Researcher: The target is the putative uridine kinase C227.14 from Schizosaccharomyces pombe: MALQVDAPDVSSYDELYNRAVELLKHQQRVLIGLAGGPGSGKSTLCAILAKAWNERFGSEIVKIIPMDGFHYSLEELDRFDNPEKARALRGAEWTFDADLFYSLVRLMKKITDRELYAPSFDHAIGDPVVDDICVEPKNRILIFEGNYLLLNKPPWSDACKLYDIKAYLPVEHSVARARVAHRHLVSGLCATEEEAIERTDRNDMINLTFVEKNMVTPDIVLQQLRLKTVKTSSL

The starting nanobody is: QWQLVESGGGLVQAGGSLRLSCTASGFTFSRYYMGWYRQTAGNEREWVAFITWGGKTTYADSVKGRFTISRDNAKNTVYLQMNSLKPEDTAVYYCAKIPYEGSFDYWGQGTPVTVSS

Folding the sequences together gives this model.
Amino acid sequence: MALQVDAPDVSSYDELYNRAVELLKHQQRVLIGLAGGPGSGKSTLCAILAKAWNERFGSEIVKIIPMDGFHYSLEELDRFDNPEKARALRGAEWTFDADLFYSLVRLMKKITDRELYAPSFDHAIGDPVVDDICVEPKNRILIFEGNYLLLNKPPWSDACKLYDIKAYLPVEHSVARARVAHRHLVSGLCATEEEAIERTDRNDMINLTFVEKNMVTPDIVLQQLRLKTVKTSSL
Amino acid sequence: QWQLVESGGGLVQAGGSLRLSCTASGFTFSRYYMGWYRQTAGNEREWVAFITWGGKTTYADSVKGRFTISRDNAKNTVYLQMNSLKPEDTAVYYCAKIPYEGSFDYWGQGTPVTVSS
């Protein structure tokens, strides 16, 4: 009896893969800037694509560098003029170290023949971890993913000049709002659904609107990830 | 506006050790990779070592196991500890801020190292 399971339909993203692989014929490294606002599902999409594309290519050609590692640390936010506001609005564009991000994009574009390192974000600590992500020469496709990667504001817009492919994952506002509010409740950031919705409206939805209104034109607009039913061989 | 000042070079016998220093000013030191390069007469500069802002290190094959790069962000200083020196390590040594604006060798005067047999 064949088993039927739902699996991500990654074929919708073959154009992005094929563009990246074509560029690899002419350059050692390809940088993809993949933007999407809060609640777009960009982190999940990137993880699924990296797994599928690495399997297709037969090596770890894809490495993901999340923008989350470029949050200002809590200690750094405490040195802002209004630390309570900075902590409360963490996730807004100005709470990320955009200069450090741009510096890393420049580094990864220029130096391809040795190990380099990027920061990650530790959700248990709630802070960045320096040098947590190792980028090796074999990682020839780098996917930078985050809210503000295509923002039309320096230095984000300067980083846009370095991406080989600018990709955007749009999300309907009602979908984003529901996803983000649910995440706040499940993570324990908010105790009630009413609190989660209010926080989402006051912070995350403002950030989503900011991205949508201030974005450079992407090269590719991505579809939301869909599932498809696949049959598995059963013995 | 920003400056890199190398020091600590000199004459040393083969098998000896030397510690180079590079003091930085005019930029936020902790936000950048720092590196060491070296140049012999008539040759292009060659990369020696990098150190990330978090302290992870990488080395050219010719110096692995003999050289150690380190940094002190409080002093805006990067170091190169050179052990088991060989005559072929004779060069002018330069530190660099990464990512680099223009030529890697443009931002410092260098410090000469001579290893005698």

Where do they meet?

Modeller: At a hydrophobic target patch including Leu100, Leu104, Leu107, Ile111, Leu116 and Tyr117, bordered by charged residues such as Asp97, Arg106, Lys110 and Asp131. Numbering is sequential along each chain, not by antibody convention. Structures and binding outcomes alike are computed, not measured.

Researcher: Binder Arg31 and Glu101 form salt bridges with target Asp97 and Arg106, while Tyr33, Gly54 and Thr58 contact the target's Leu107, Glu115 to Tyr117, and Asp131. What does Arg31Lys/Tyr33Leu/Gly54Arg/Thr58Arg/Glu101Asn do?

Modeller: Predicted binding is far weaker, with no reliable pose. Disturbing so many contacts together probably costs too much.

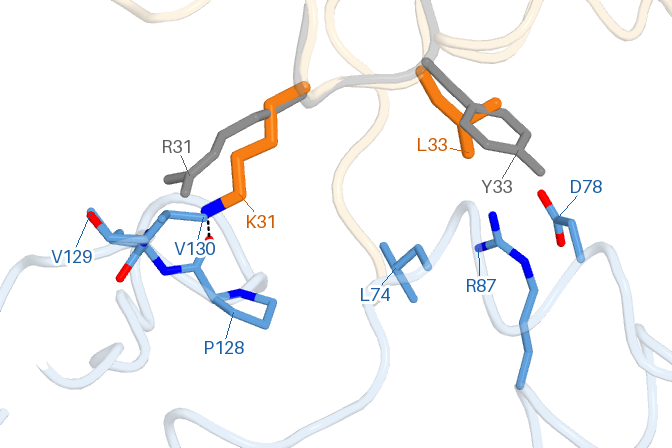
Arg31Lys/Tyr33Leu, with the old binder overlaid on the new pose, shows old side chains gray, new ones orange, and target residues including Asp78 and Val130 blue. Here and below, any dashes link polar atoms that lie close in one sampled model; a bond that most other predictions lack is treated as absent in the text.

Researcher: And Arg31Tyr/Trp53Asn/Gly54Trp? Trp53 rests against target Leu100, Leu104, Pro119 and Val130, and Gly54's backbone hydrogen-bonds to target Asp131.

Modeller: It is computed to be very unfavorable, and its placement is uncertain. Losing a charge and a hydrophobic ring while crowding CDR2 could all contribute.

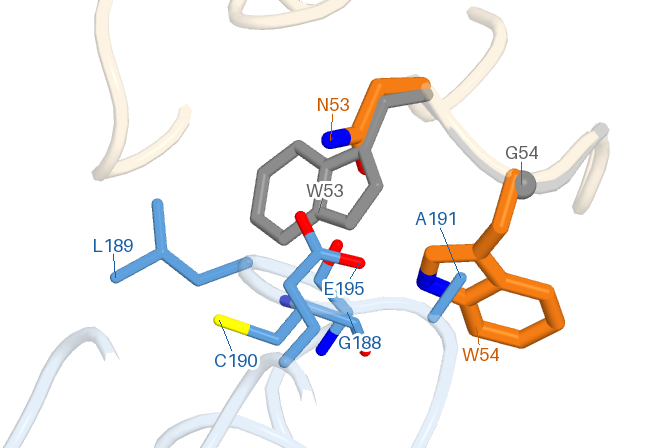
Trp53Asn/Gly54Trp, overlaid on the new pose, near target Leu189 and Glu195.

Researcher: Pro99 lies against target Ser103 and Arg106. What about Pro99Asp alone?

Modeller: The mutation is predicted to be harmful. No dependable pose emerges, but proline's rigidity may help shape CDR3.

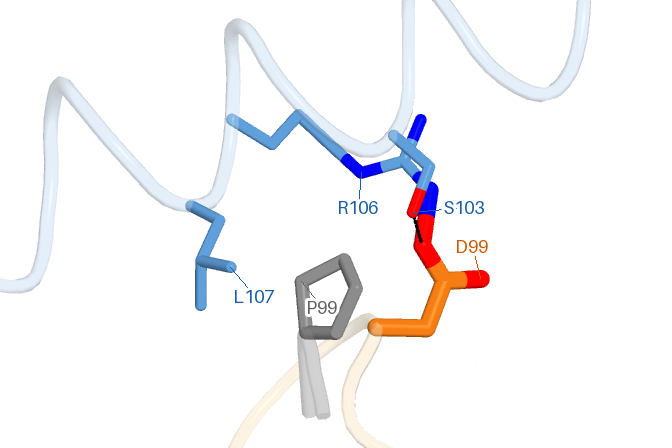
Pro99Asp beside target Ser103, Arg106 and Leu107.

Researcher: In Trp53Leu/Lys97Ala/Ile98Val/Ser103Asp/Phe104Tyr, only Trp53 has firm contacts beforehand, while Ile98 grazes target Leu107 and Ile111. How does it fare?

Modeller: Predicted binding is stronger, so it replaces the start as the current lead. Leu53 keeps target Leu100, and Val98, Tyr100 and Glu101 pack against target Leu107, Arg106 and Lys110, respectively. CDR3 may sit better, though no single mutation can be credited.

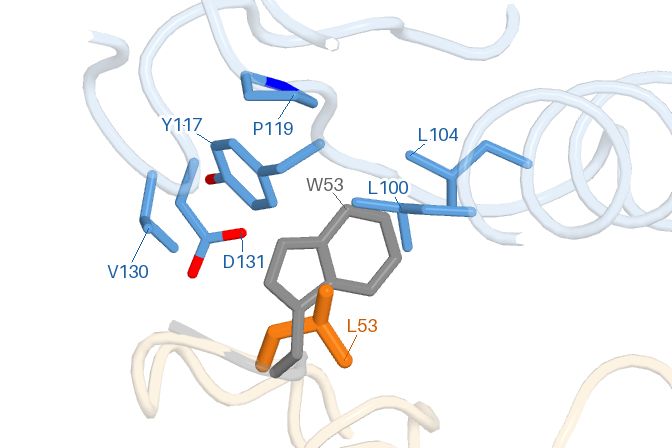
Trp53Leu beside target Leu100, Leu104 and Pro119.

Researcher: What of Leu53Trp/Thr58Ile/Val98Ile? Leu53 and Val98 touch those leucines, and Thr58 only brushes target Arg114 and Glu115.

Modeller: Predicted binding is about unchanged, and the current lead stays. Trp53 adds target Pro119 and Ile58 meets target Arg114 and Tyr117, perhaps offset by looser CDR3 packing.

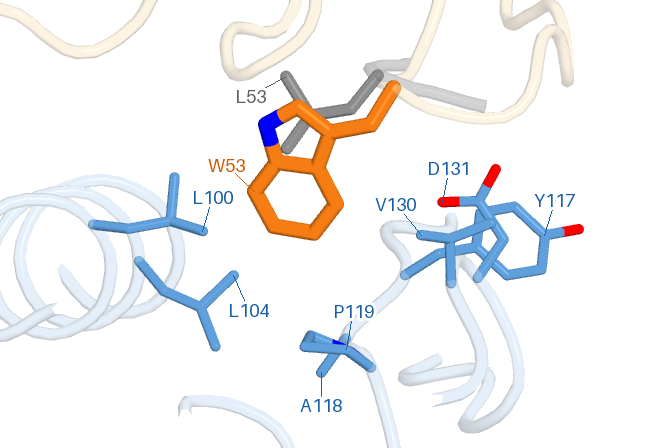
Leu53Trp beside target Leu100 and Pro119.

Researcher: Thr52 hydrogen-bonds to target Asp131. What happens with Thr52His?

Modeller: It is computed to be unfavorable. His52 packs against target Leu116 and Tyr117 but loses that bond, and CDR3 contacts slip. New backbone bonds to target Asp131 apparently cannot replace the small hydroxyl side chain.

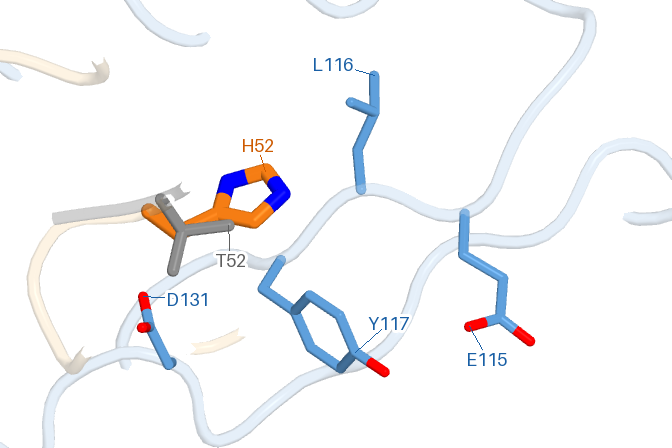
Thr52His beside target Leu116, Tyr117 and Asp131.

Researcher: And Leu53Trp/Thr58Ile, keeping Val98? Again Leu53 touches target Leu100, and Thr58 hardly engages.

Modeller: This pair is predicted to be helpful and is carried forward. Trp53 covers target Leu100 and Leu104, and Ile58 lies on target Glu115 and Tyr117, plausibly burying more nonpolar surface. Val98Ile thus seems to cancel the gain in the earlier triple mutant.

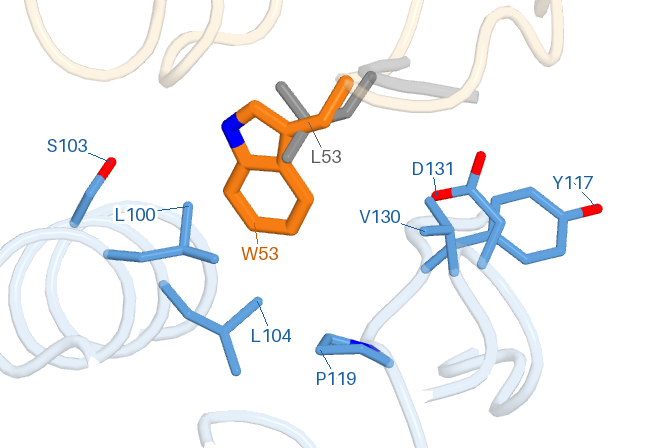
Leu53Trp beside target Leu100 and Leu104.

Researcher: Ile58Thr/Glu101Pro changes that isoleucine and a glutamate that packs against and backbone-bonds to target Lys110. The result?

Modeller: Predicted binding is weaker. Thr58 only skims target Arg114 and Glu115, and Pro101 target Arg106. Lost packing at either position could be responsible.

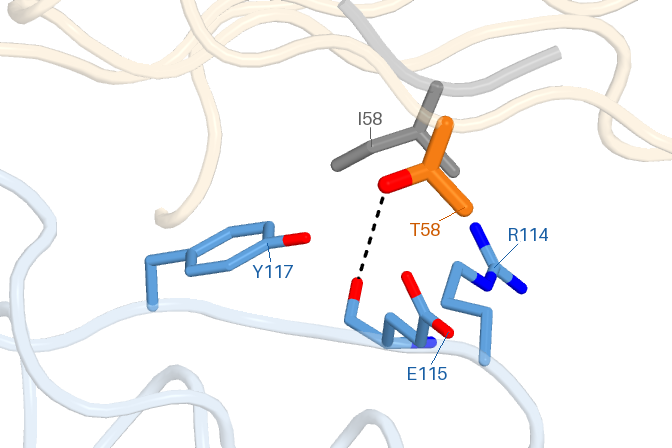
Ile58Thr beside target Arg114, Glu115 and Tyr117.

Researcher: How about Phe50Ala/Gly55Lys/Lys56Leu/Val98Glu? Phe50 contacts target Ile111, Arg114 and Leu116, Gly55 grazes target Asp131, Lys56 meets target Tyr117 and Asp131, and Val98 target Leu107.

Modeller: That mutant is predicted to be very harmful and has no trustworthy pose. Removing a ring and placing a charge beside leucine probably spoils the hydrophobic centre.

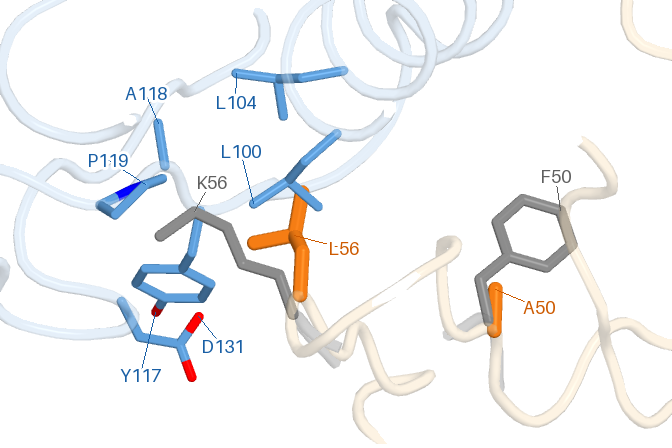
Phe50Ala/Lys56Leu, overlaid on the new pose, near target Leu100, Tyr117 and Asp131.

Researcher: Consider Ser30Arg/Val98Ile/Glu101Pro/Tyr104His. Val98 touches target Leu107 and Glu101 target Lys110; the others lack steady contacts.

Modeller: It is computed to be favorable and becomes the current lead. Ile98 keeps target Leu107, Pro101 brushes target Arg106, and Tyr100's backbone bonds to that arginine. The contacts don't explain the gain, since that bond also appears with Ile58Thr/Glu101Pro.

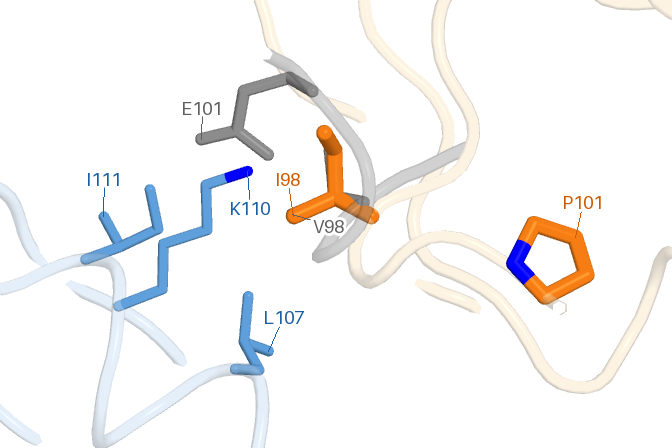
Val98Ile/Glu101Pro beside target Leu107, Lys110 and Ile111.

Researcher: In Ala96Val/Tyr100Glu/His104Tyr, only Tyr100 starts with a steady contact, that backbone bond. What follows?

Modeller: The set is predicted to be harmless but no improvement, so it is dropped. Glu100, Arg30 and Arg31 gain salt bridges to target Lys110, Asp97 and Asp99, respectively, suggesting that extra charge pairs need not pay.

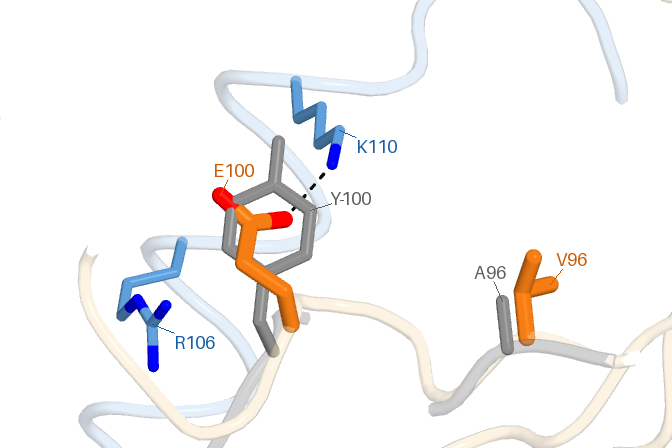
Ala96Val/Tyr100Glu with target Arg106 and Lys110.

Researcher: And Thr28Glu/Tyr100Glu/His104Tyr, where Thr28 has no lasting target contact?

Modeller: Here predicted binding is stronger, making this the current lead. Glu100 keeps the backbone bond and bridges both target Arg106 and Lys110. An acid probably suits that basic pair, though adding Glu28 or retaining Ala96 must also matter.

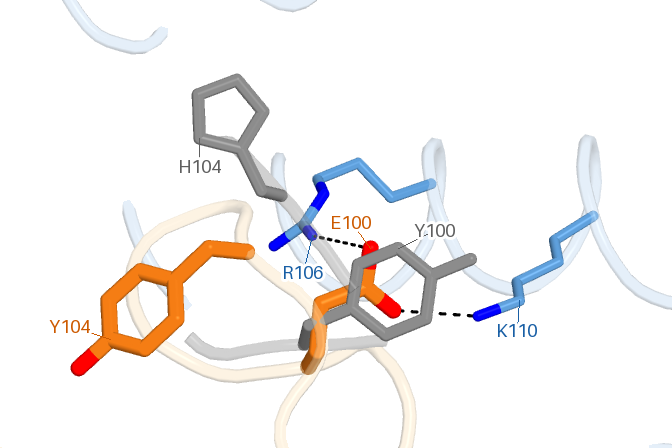
Tyr100Glu/His104Tyr with target Arg106 and Lys110.

Researcher: What about Glu28Thr/Gly35Ser/Trp53Leu? Only Trp53 steadily touches the target, at Leu100 and Leu104.

Modeller: It is computed to be neutral and is not kept. Leu53 retains only target Leu104, and Phe50 and Thr52 lose packing. New salt bridges from binder Arg30 and Arg31 may compensate.

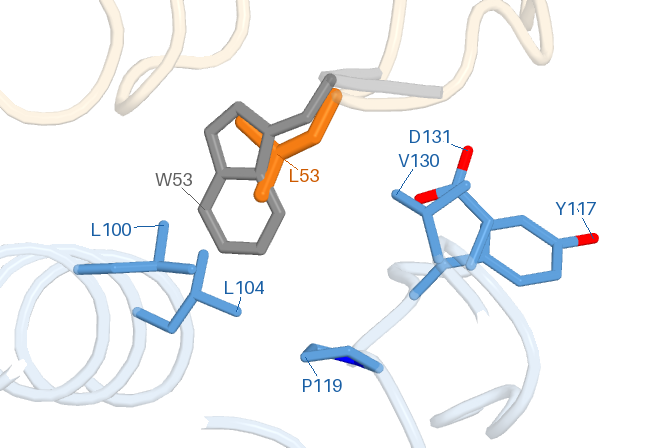
Trp53Leu beside target Leu100 and Leu104.

Researcher: Thr52 contacts target Tyr117 and Asp131, Gly55 brushes the latter, and Glu100 holds the basic pair. What does Thr52Tyr/Gly55His/Glu100Asp do?

Modeller: Predicted binding is much weaker, with no credible pose. Larger rings may crowd CDR2, and aspartate may reach the charges poorly.

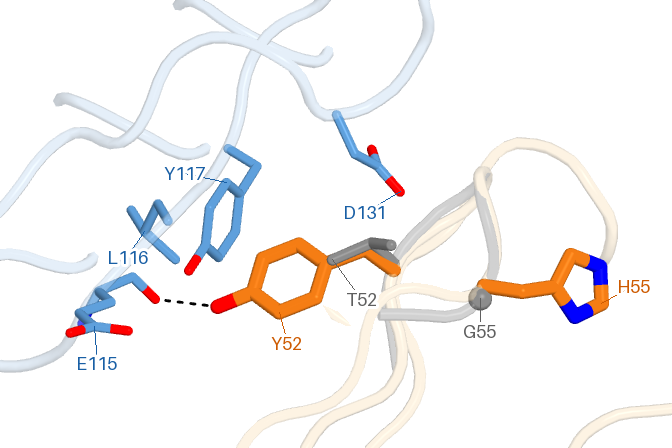
Thr52Tyr/Gly55His beside target Tyr117 and Asp131.

Researcher: And Glu28Thr/Trp53Phe/Tyr106Ser? Trp53 covers target Leu100 and Leu104; the others have no steady partners.

Modeller: These mutations are predicted to be helpful and join the current lead. Phe53 keeps both leucines, Arg30 and Arg31 gain bridges to target Asp97 and Asp99, and Lys56's backbone bonds to target Asp131. The smaller ring may let neighbouring residues settle, but its effect isn't isolated.

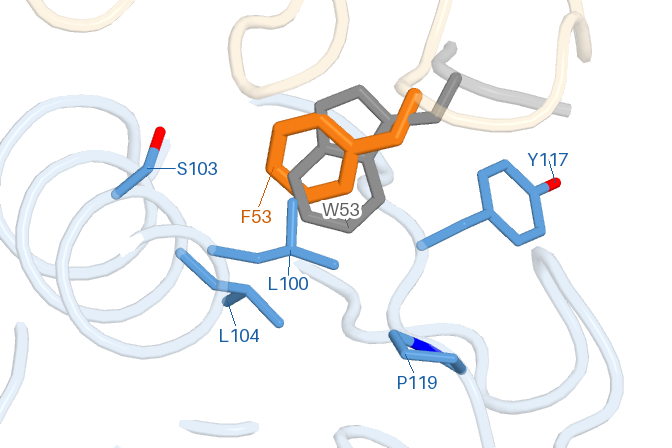
Trp53Phe beside target Leu100 and Leu104.

Researcher: Phe53Leu/Tyr104Phe/Ser106His alters that ring on the leucines and two residues without steady contacts. How does it compare?

Modeller: It is computed to be unfavorable. Leu53 loses target Leu100, and Thr52 packs less. Leucine is tolerated in earlier mutants, so the context or the accompanying mutations probably matter.

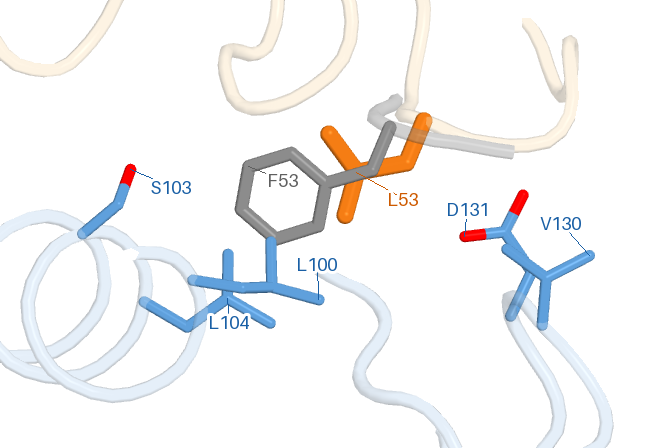
Phe53Leu beside target Leu100 and Leu104.

Researcher: Ile98 sits against target Leu107 and Ile111. What about Ile98Trp?

Modeller: Alone, it is predicted to be severely harmful. Trp98 trades target Leu107 for Lys110, Phe50 loses target Ile111, and Glu100 loses its bonds to target Arg106. The ring seems too bulky here.

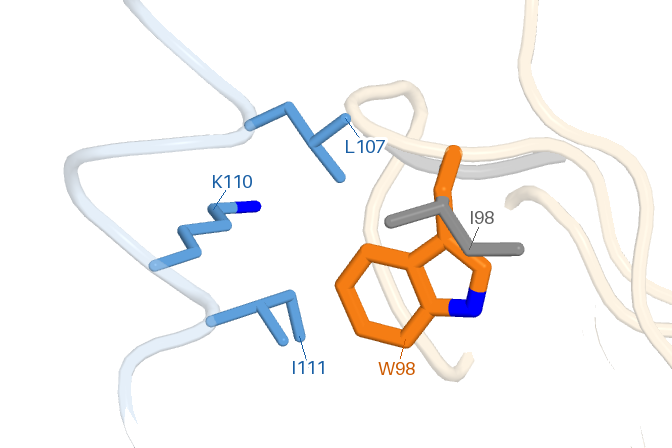
Ile98Trp beside target Leu107, Lys110 and Ile111.

Researcher: And Ile58Gln/Ser106His? Ile58 lies on target Glu115 and Tyr117, while Ser106 lacks a steady contact.

Modeller: Predicted binding is weaker. Gln58 hydrogen-bonds to target Glu115's backbone, but binder positions 50, 52 and 58 lose packing, which that bond probably cannot repay.

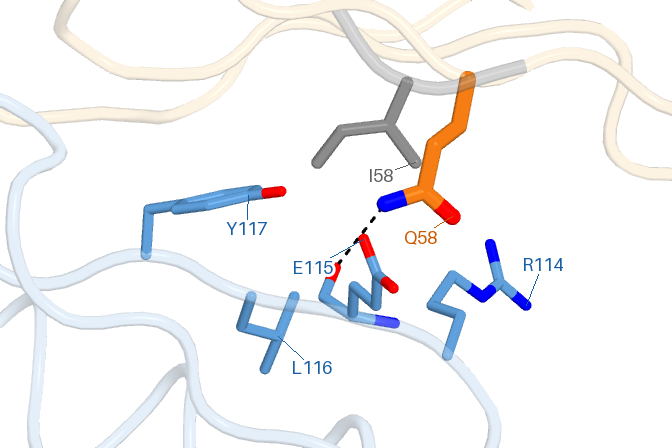
Ile58Gln beside target Glu115 and Tyr117.

Researcher: Which design is best overall?

Modeller: The Glu28Thr/Trp53Phe/Tyr106Ser mutant, whose predicted binding is far stronger than the start's, with a confidently modelled interface: QWQLVESGGGLVQAGGSLRLSCTASGFTFRRYYMGWYRQTAGNEREWVAFITFGGKTIYADSVKGRFTISRDNAKNTVYLQMNSLKPEDTAVYYCAAIPEPGDYDSWGQGTPVTVSS

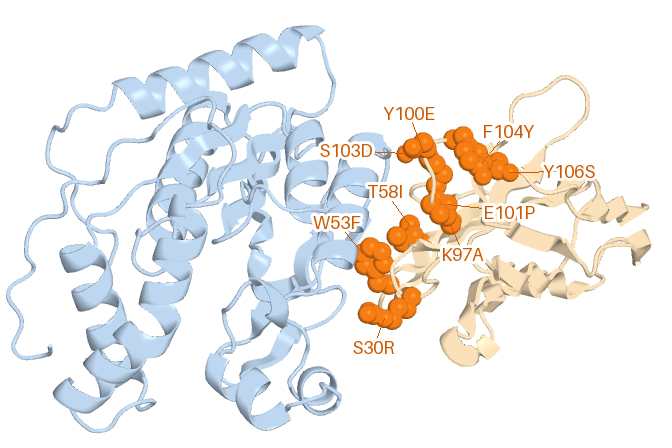
The final complex, with the target pale blue, the binder pale orange, and side chains differing from the start as orange spheres.

Researcher: What does this target want from a binder?

Modeller: The predictions favor a hydrophobic centre. Binder Tyr33, Trp47 and Phe50 cover the target's Leu107, Ile111, Arg114 and Leu116. Position 53 suits a hydrophobic ring spanning target Leu100 and Leu104, position 58 isoleucine against target Tyr117, and position 98 isoleucine or valine against target Leu107.

Around that centre, they favor Thr52 bonding to target Asp131, proline at 99, arginines at 30 and 31 facing target Asp97 and Asp99, and Glu100 facing target Arg106 and Lys110, though several of these preferences rest on combined mutations. They disfavor histidine at 52, tryptophan at 98, aspartate at 99, and mutants that strip hydrophobic packing or crowd the CDR2 glycines.